Substitutions in a nanobody against a GCN5-related N-acetyltransferase

The starting design is a 121-residue nanobody modelled against a GCN5-related N-acetyltransferase from Acidobacteriota, or possibly one domain of it. Numbering runs sequentially along each chain and follows no antibody scheme.

Target: MTAERCTTRGKIRHTMGMNFRELNPSDAAAYWNVRLEALETEREAFGKAPEEFRVLSVEDMATRLRDMSDGSFCMGGFDGEALIGIATFIRETRVKEQHKAHIYGVYVKASHRGRGVGRALMQQVLDRARPQAGLDHILLAVATTNTTAFELYRSLGFETWGTEPHALRVGDKFVDEHQMVLRLR

Starting nanobody: QVQLVESGGGLVQAGGSLRLSCAASGRTSDSYGMGWFRQAPGKEREFVAVVIPKLGYTDYAHSVKGRFTISRDNAKNTVYLQMNSLKPEDTAVYYCAVGLFFFSRFVFLYWGQGTQVTVSS

Here is the predicted structure of the unmutated complex.
Amino acid sequence: MTAERCTTRGKIRHTMGMNFRELNPSDAAAYWNVRLEALETEREAFGKAPEEFRVLSVEDMATRLRDMSDGSFCMGGFDGEALIGIATFIRETRVKEQHKAHIYGVYVKASHRGRGVGRALMQQVLDRARPQAGLDHILLAVATTNTTAFELYRSLGFETWGTEPHALRVGDKFVDEHQMVLRLR
Amino acid sequence: QVQLVESGGGLVQAGGSLRLSCAASGRTSDSYGMGWFRQAPGKEREFVAVVIPKLGYTDYAHSVKGRFTISRDNAKNTVYLQMNSLKPEDTAVYYCAVGLFFFSRFVFLYWGQGTQVTVSS
Repeated sequence: MTAERCTTRGKIRHTMGMNFRELNPSDAAAYWNVRLEALETEREAFGKAPEEFRVLSVEDMATRLRDMSDGSFCMGGFDGEALIGIATFIRETRVKEQHKAHIYGVYVKASHRGRGVGRALMQQVLDRARPQAGLDHILLAVATTNTTAFELYRSLGFETWGTEPHALRVGDKFVDEHQMVLRLR
Repeated sequence: QVQLVESGGGLVQAGGSLRLSCAASGRTSDSYGMGWFRQAPGKEREFVAVVIPKLGYTDYAHSVKGRFTISRDNAKNTVYLQMNSLKPEDTAVYYCAVGLFFFSRFVFLYWGQGTQVTVSS
């Protein structure tokens, strides 16, 4: 092993002083807090007040992180010990669909936006995903009004294969989504 | 991890009723959503119904509203799909699924092996 591998360990994982790693059940409280901010930011999208959503406990988040299927994970971005960004990778588990995966729940706290954290987080997800045996492509959806996220995903190699009208229902409103794919093979 | 076992499928005449059951093991949280999907031969899997007990939420595909009812027995960790006024178009393999809500999207993580429902004319 070269000395270079020992000295570059932290640099490889950092973006502007950030660390990235998969979340585990002990991260549940931090995960709960980041999710609460996301829900308050997108109140109409969830149709619930933040107080009602606090019924979903830290224990519920721990259970979620514990029950991830094989090949699935939640990636966290940390500023020191503070979790400030999340992205979830879900590998399909059915025999006929195991060649596919999805990315959901990409969020960066407002305090850390505009610093390349979203890109770094996505790159970490893709780096963890690419070596998985049998994985052919990765899918995601993004609201047509979220041009920043859309351009980020395009810059990472995702291509739109369709636009789904009324992909989500949020209260009395519908949200259209671009359906995007990254082919790995 | 969550294991799901469906039961209650079978052959029934049009207009009849059937009740599907899905027993979950390993799952202890009522914050998970439990739901049903179906897949007819040569067609894509389609959503049927979902319940998220902790949030007091249920939803149904338009094609089954008023005919199907989803419910959960918390004591047995079991979800049911009561299917009334069955039509030949309801013929499919029915899959139980468990999922989590990601911001504005519900994502199903675990699936059962399915149970066949056949509705004859």

The nanobody's CDR3 makes most of the contact. Its Phe102 lies against the target's strand residues Thr88, Ile90 and Tyr104, its Phe103 reaches target Ala38, Phe46, Ile86 and Gly105, and its Arg105 forms a salt bridge with target Glu177. CDR1 and CDR2 meet the helical stretch of the target around Asp60.

All structures and outcomes here are computed rather than measured, with each effect read from how a structure prediction model rates one interface against another. Each mutant is built on and compared with the baseline, the best design up to that point.

Q: What does S104N/L109F do in CDR3?

A: The prediction is about level, so the baseline stays. Binder Ser104 only grazes the target, whereas the longer Asn104 rests against target Phe46. Binder position 109 trades its contact with target Ile90 for a backbone hydrogen bond to target Thr93. These changes may offset each other, or may simply matter little.

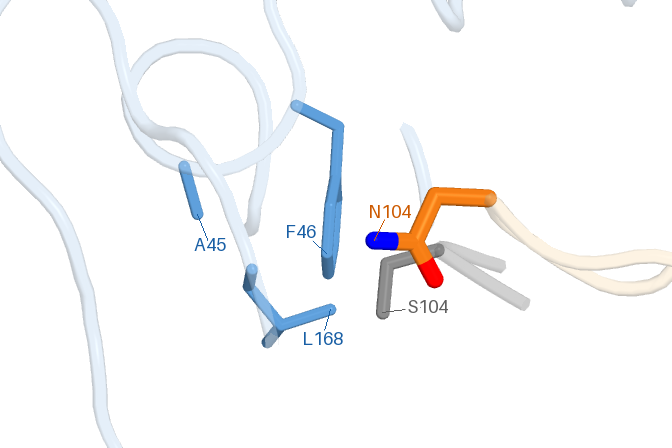
S104N beside target Ala45, Phe46 and Leu168, with the old side chain in gray, the new one in orange and target residues in blue. Each close-up shows one of several predicted models, with close polar atoms joined by dashes; the discussion ignores those that don't recur across predictions.

Q: How does K54V fare in CDR2?

A: It comes out behind in the prediction and is dropped. Binder Lys54 lies against target Leu56 and forms a salt bridge with target Asp60. Valine is short and uncharged, so losing that ion pair is a likely cause, although the mutant's placement is too uncertain to show new contacts.

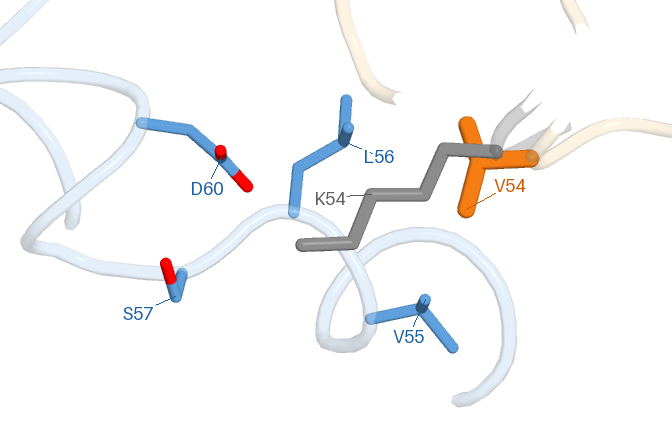
K54V laid onto the earlier design's pose, near target Val55, Leu56, Ser57 and Asp60.

Q: What comes of L109Q in CDR3?

A: Computed binding goes up, and this mutant becomes the baseline. Binder Leu109 touches target Ile90, while Gln109 hydrogen-bonds to target Ser69 and, through its backbone, to target Thr93. Elsewhere, binder Ser31 gains hydrogen bonds to target Arg64, and the backbone of binder Phe103 gains one to target Arg35. Phe109 also made the Thr93 bond, which suggests that glutamine's advantage is an amide suited to the polar loops here.

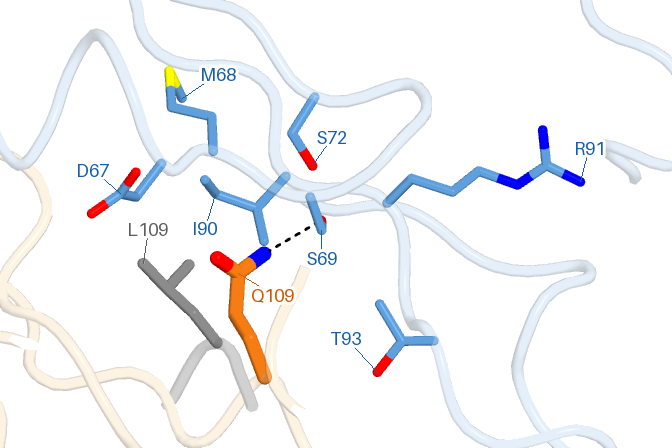
L109Q among target Ser69, Ser72, Ile90, Arg91 and Thr93.

Q: And F101L, also in CDR3?

A: This mutant is expected to be a weaker binder and is not kept. Binder Phe101 lies against target Phe53 and Leu56. Leu101 keeps the backbone hydrogen bond to target Arg64 but reaches neither hydrophobic side chain, which plausibly explains the setback in this background. Binder Ser31 also loses a bond to target Arg64, while binder Arg105 regains its salt bridge with target Glu177.

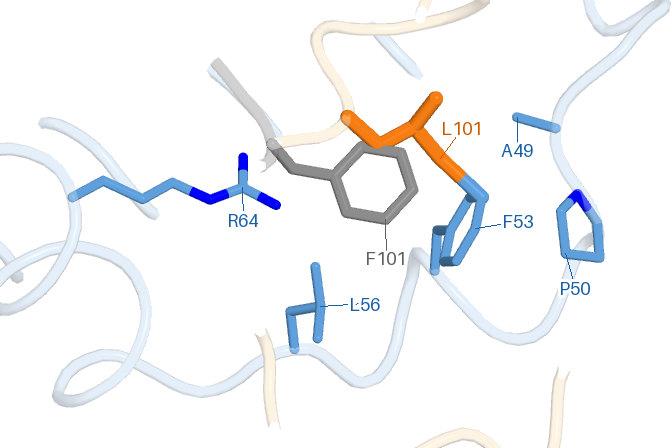
F101L near target Phe53, Leu56 and Arg64.

Q: What happens with L55Y/F101M/V107L, spanning CDR2 and CDR3?

A: It is far inferior by the score, with no dependable placement, and is discarded. In the baseline, binder Leu55 touches target Glu52 and Leu56, binder Phe101 touches target Phe53 and Leu56, and binder Val107 touches target Tyr104. Reshaping three hydrophobic contacts at once may spoil the fit, but no single substitution can be blamed.

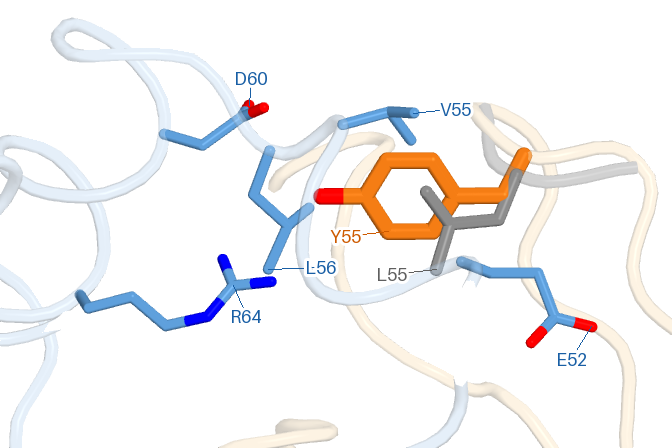
L55Y laid onto the earlier design's pose, near target Glu52, Val55 and Leu56.

Q: How does S31D/R105M, in CDR1 and CDR3, compare?

A: Computed binding falls steeply, the pose becomes uncertain, and the baseline stands. Binder Ser31 hydrogen-bonds to target Asp60 and Arg64, so an aspartate there would put one negative charge beside another. Binder Arg105 lies against target Tyr104, and methionine would remove the charge that can pair with target Glu177. Either could contribute.

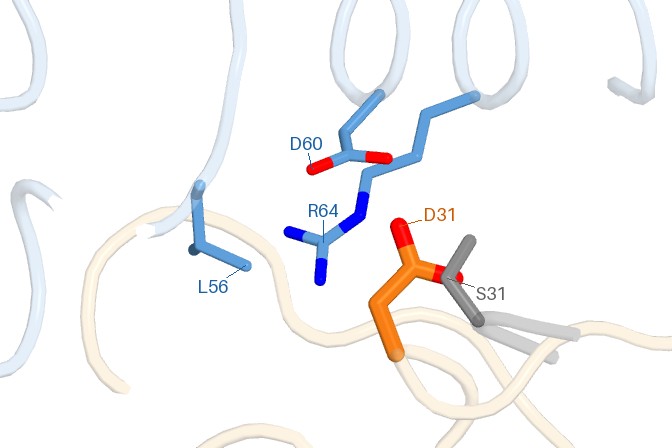
S31D near target Leu56, Asp60 and Arg64.

Q: What about L100F/F101L/S104I in CDR3?

A: It comes out ahead in the prediction, and all three substitutions carry forward. Binder Phe100 rests on target Arg64 as leucine did. Binder Ile104 reaches target Val170, giving a hydrophobic contact where serine made almost none, and binder Leu101 now touches target Phe53. Binder Tyr57 and Phe103 pick up target Phe53 and Tyr107 respectively, though binder Ser31 loses its bonds to target Arg64.

Since F101L alone fell behind, its companions seem either to compensate for it or to change how it sits.

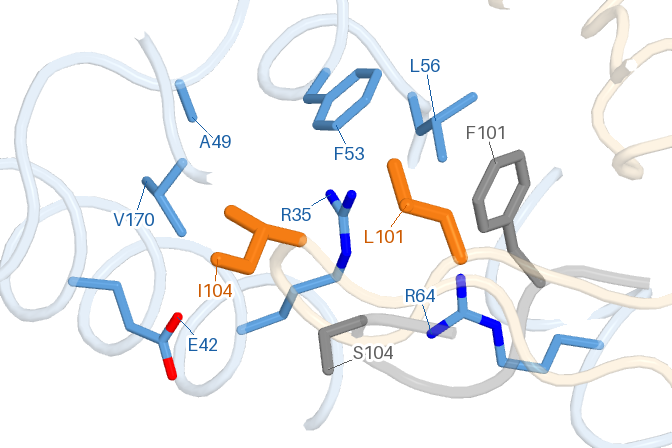
F101L and S104I with target Phe53, Leu56, Arg64 and Val170.

Q: What follows from G33P/F100L, which changes CDR1 and restores leucine in CDR3?

A: The mutant is superior by the score and takes over as the baseline. The contacts do not explain why. Binder position 33 has no lasting target contact as either residue, and binder position 100 stays against target Arg64. Binder Val107 even loses target Ile90, and binder Gln109 loses its bond to target Ser69. Proline may stiffen CDR1 usefully, but its effect is not separated from that of the leucine.

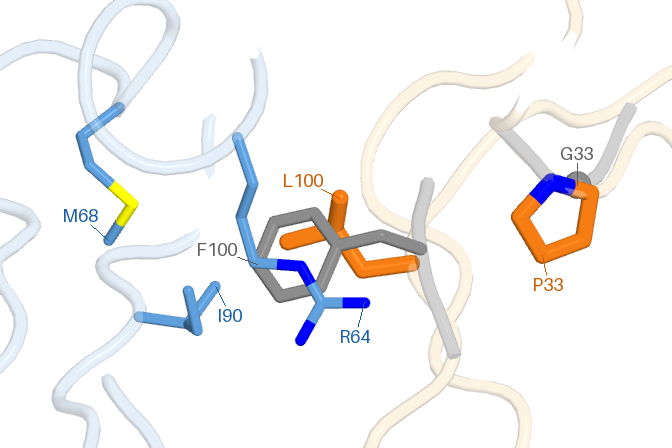
F100L and G33P, with target Arg64, Met68 and Ile90.

Q: Does P53A in CDR2 make a difference?

A: Computed binding is essentially unchanged, and the proline stays. Neither proline nor alanine at binder position 53 keeps contact with the target, and the loop appears to tolerate the extra backbone freedom.

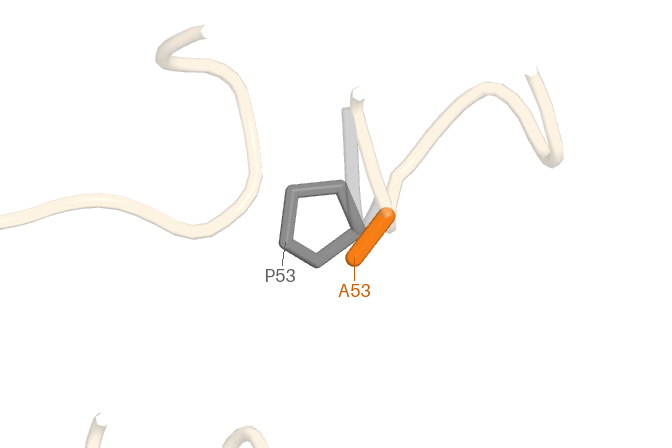
P53A, with no target residue close enough to be drawn.

Q: Where does L55H/R105Y, in CDR2 and CDR3, land?

A: It lands far behind in the prediction, without a reliable pose, and is dropped. Binder Leu55 nestles against target Glu52, Phe53, Val55 and Leu56, a mostly hydrophobic patch that may suit a polar histidine poorly. Binder Arg105 touches target Tyr104 and Leu168 and pairs with target Glu177, a salt bridge that tyrosine cannot make. The two possible costs cannot be told apart.

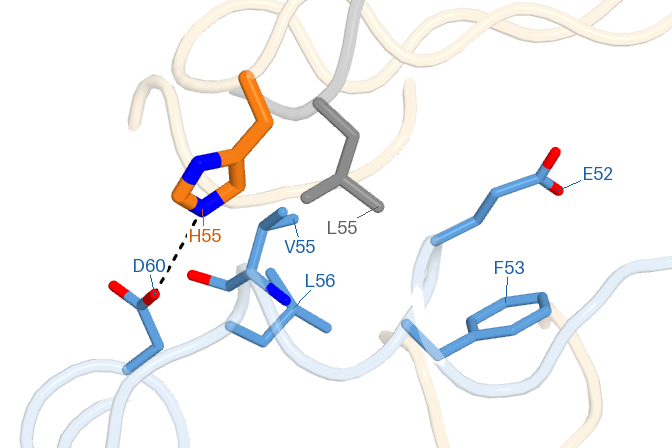
L55H near target Glu52, Phe53, Val55 and Leu56.

Q: What is the effect of F102V in CDR3?

A: It is expected to be a stronger binder and becomes the baseline. Binder Phe102 spans target Thr88, Ile90 and Tyr104, whereas Val102 touches only Tyr104. However, binder Val107 regains target Ile90, and binder Gln109 adds hydrogen bonds to target Ser72 and the backbone of target Arg91. The smaller side chain probably lets the rest of the loop settle against the strands.

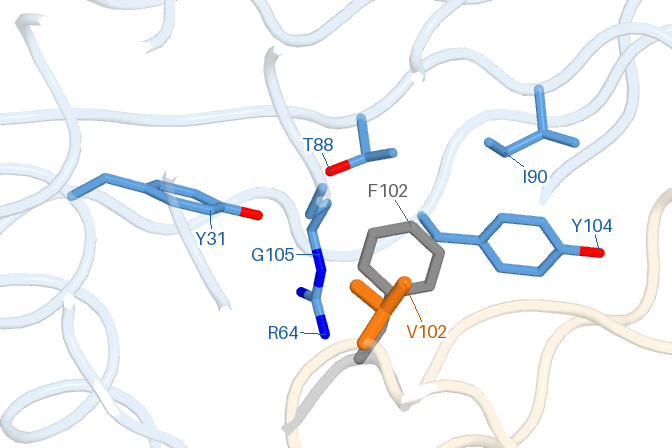
F102V beside target Thr88, Ile90 and Tyr104.

Q: What does R27K do in CDR1?

A: The two designs are roughly tied by the score, so arginine is retained. Either side chain at binder position 27 lies against target Asp67, as might be expected from swapping one long, positive residue for another.

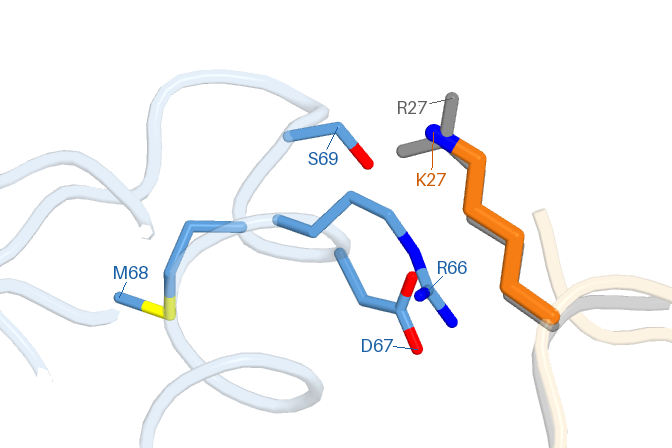
R27K near target Arg66, Asp67, Met68 and Ser69.

Q: How does L101F/I104R in CDR3 turn out?

A: It is expected to be a much weaker binder and is set aside. Binder Phe101 makes the same contacts as leucine. Binder Arg104 gains a salt bridge with target Glu42 and touches target Leu168, but gives up isoleucine's contacts with target Phe53 and Val170. Binder Gln109 loses its bond to target Ser72, and binder Arg27 moves close to the like-charged target Arg66. The new salt bridge apparently cannot offset the disruption, though either substitution may be responsible.

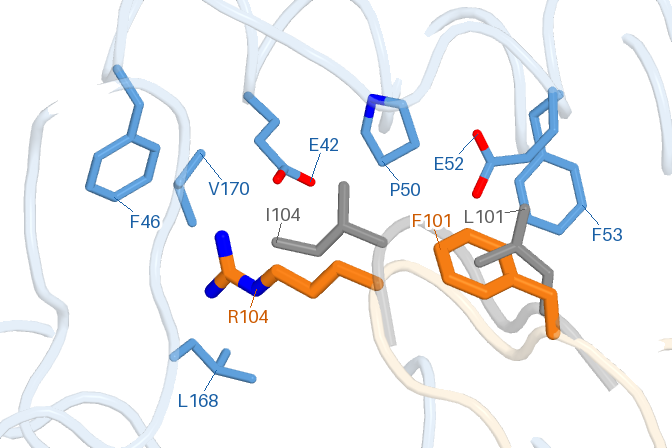
I104R and L101F among target Glu42, Phe53, Leu168 and Val170.

Q: And Y57L/I104T, in CDR2 and CDR3?

A: Computed binding goes down sharply, leaving the baseline in place. Binder Tyr57 lies against target Pro50 and Phe53, while Leu57 holds no lasting contact. The smaller, more polar binder Thr104 touches target Leu39 instead of Phe53 and Val170. Both substitutions uncover target Phe53, which may be the shared cost. Binder Tyr110 also loses a hydrogen bond to target Ser69.

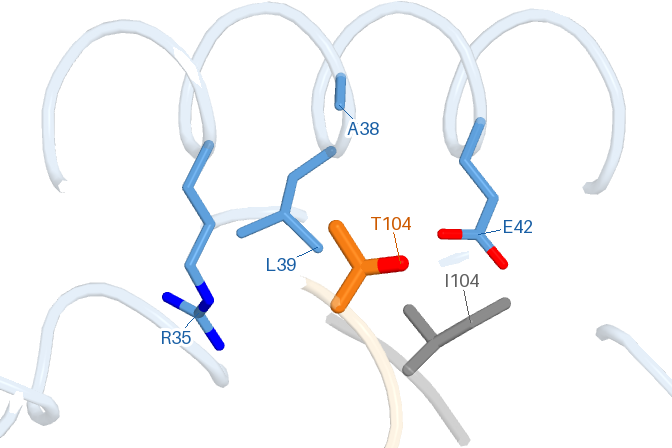
I104T near target Arg35, Ala38, Leu39 and Glu42, with the old binder laid onto the new pose.

Q: What comes of Y32R/L100V/F103Y, across CDR1 and CDR3?

A: The prediction puts it far behind, and it is not kept. Binder Tyr32 lies against target Arg64 and hydrogen-bonds to target Asp67 and the backbone of target Thr63, whereas Arg32 only brushes Asp67. Binder Val100 still meets target Arg64. Binder Tyr103 keeps target Ala38 and Gly105 and adds Phe46, but loses Arg35, Glu42, Ile86 and Tyr107, perhaps because its hydroxyl is hard to accommodate. Binder Gln109 loses bonds too, so there are several plausible causes.

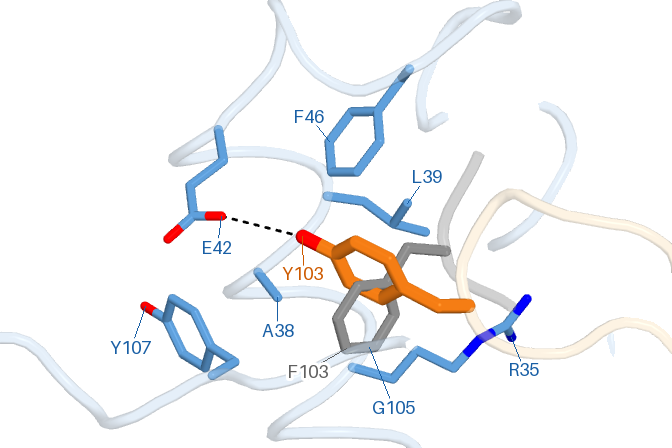
F103Y among target Arg35, Ala38, Glu42, Phe46, Gly105 and Tyr107.

Q: How does L55I/D59W fare in CDR2?

A: It is inferior by the score and is dropped. Binder Ile55 touches the same target residues as leucine, and binder Trp59 reaches target Arg169 where aspartate had no lasting contact. Farther away, binder Phe103 loses target Glu42, and binder Gln109 trades its bonds to target Ser72 and Arg91 for one to Ser69. The local contacts do not explain the decline, which may reflect a shift of the whole nanobody.

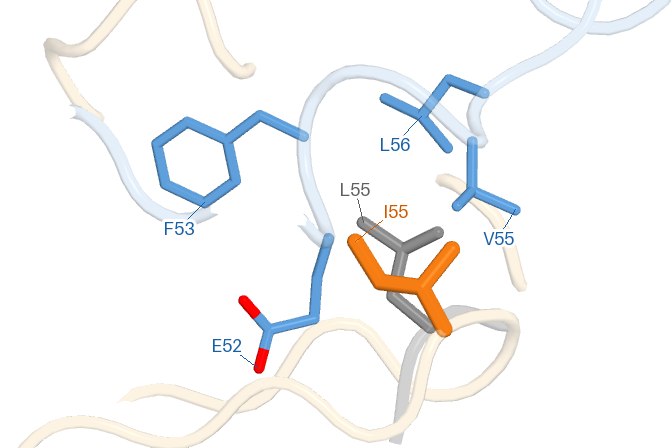
L55I against target Glu52, Phe53, Val55 and Leu56.

The best design overall is the F102V mutant, which carries G33P/F101L/F102V/S104I/L109Q relative to the start. It comes out far ahead of the starting design in the prediction, and its interface is modelled with confidence.

Final nanobody: QVQLVESGGGLVQAGGSLRLSCAASGRTSDSYPMGWFRQAPGKEREFVAVVIPKLGYTDYAHSVKGRFTISRDNAKNTVYLQMNSLKPEDTAVYYCAVGLLVFIRFVFQYWGQGTQVTVSS

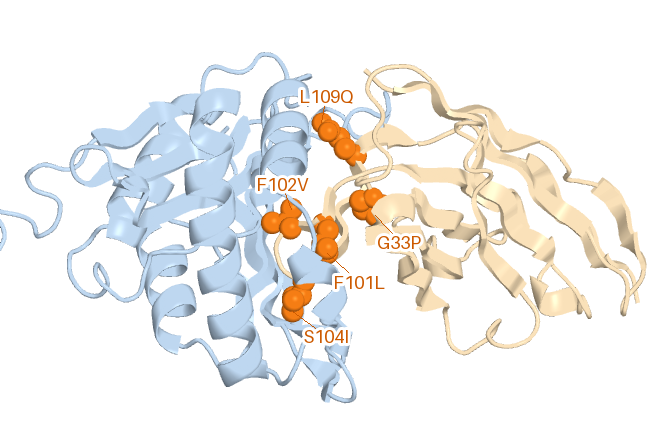
The whole final complex, with the target in pale blue, the binder in pale orange and the side chains that differ from the start as orange spheres.

For this target, the predictions favor hydrophobic cover around its Phe53, supplied by binder Leu55, Tyr57, Leu101, Ile104 and Phe106, with Ile104 also reaching target Val170. Binder Phe103 fits between the target's helix at Ala38 and its strand at Ile86. The clearest preferences, each shown by a single substitution, are a small hydrophobic side chain at binder 102 beside target Tyr104, a hydrogen-bonding glutamine at binder 109, and lysine over valine at binder 54 opposite target Asp60. The predictions also support keeping binder Arg105 by target Glu177, binder Tyr32 by target Asp67 and binder Pro33, though these were changed only in combination.

They disfavor, again in combinations, an acid at binder 31, a ring at binder 55, tyrosine at binder 103, and arginine or threonine in place of binder Ile104. A larger side chain or an extra salt bridge is no guarantee of stronger predicted binding if neighboring residues lose their hold.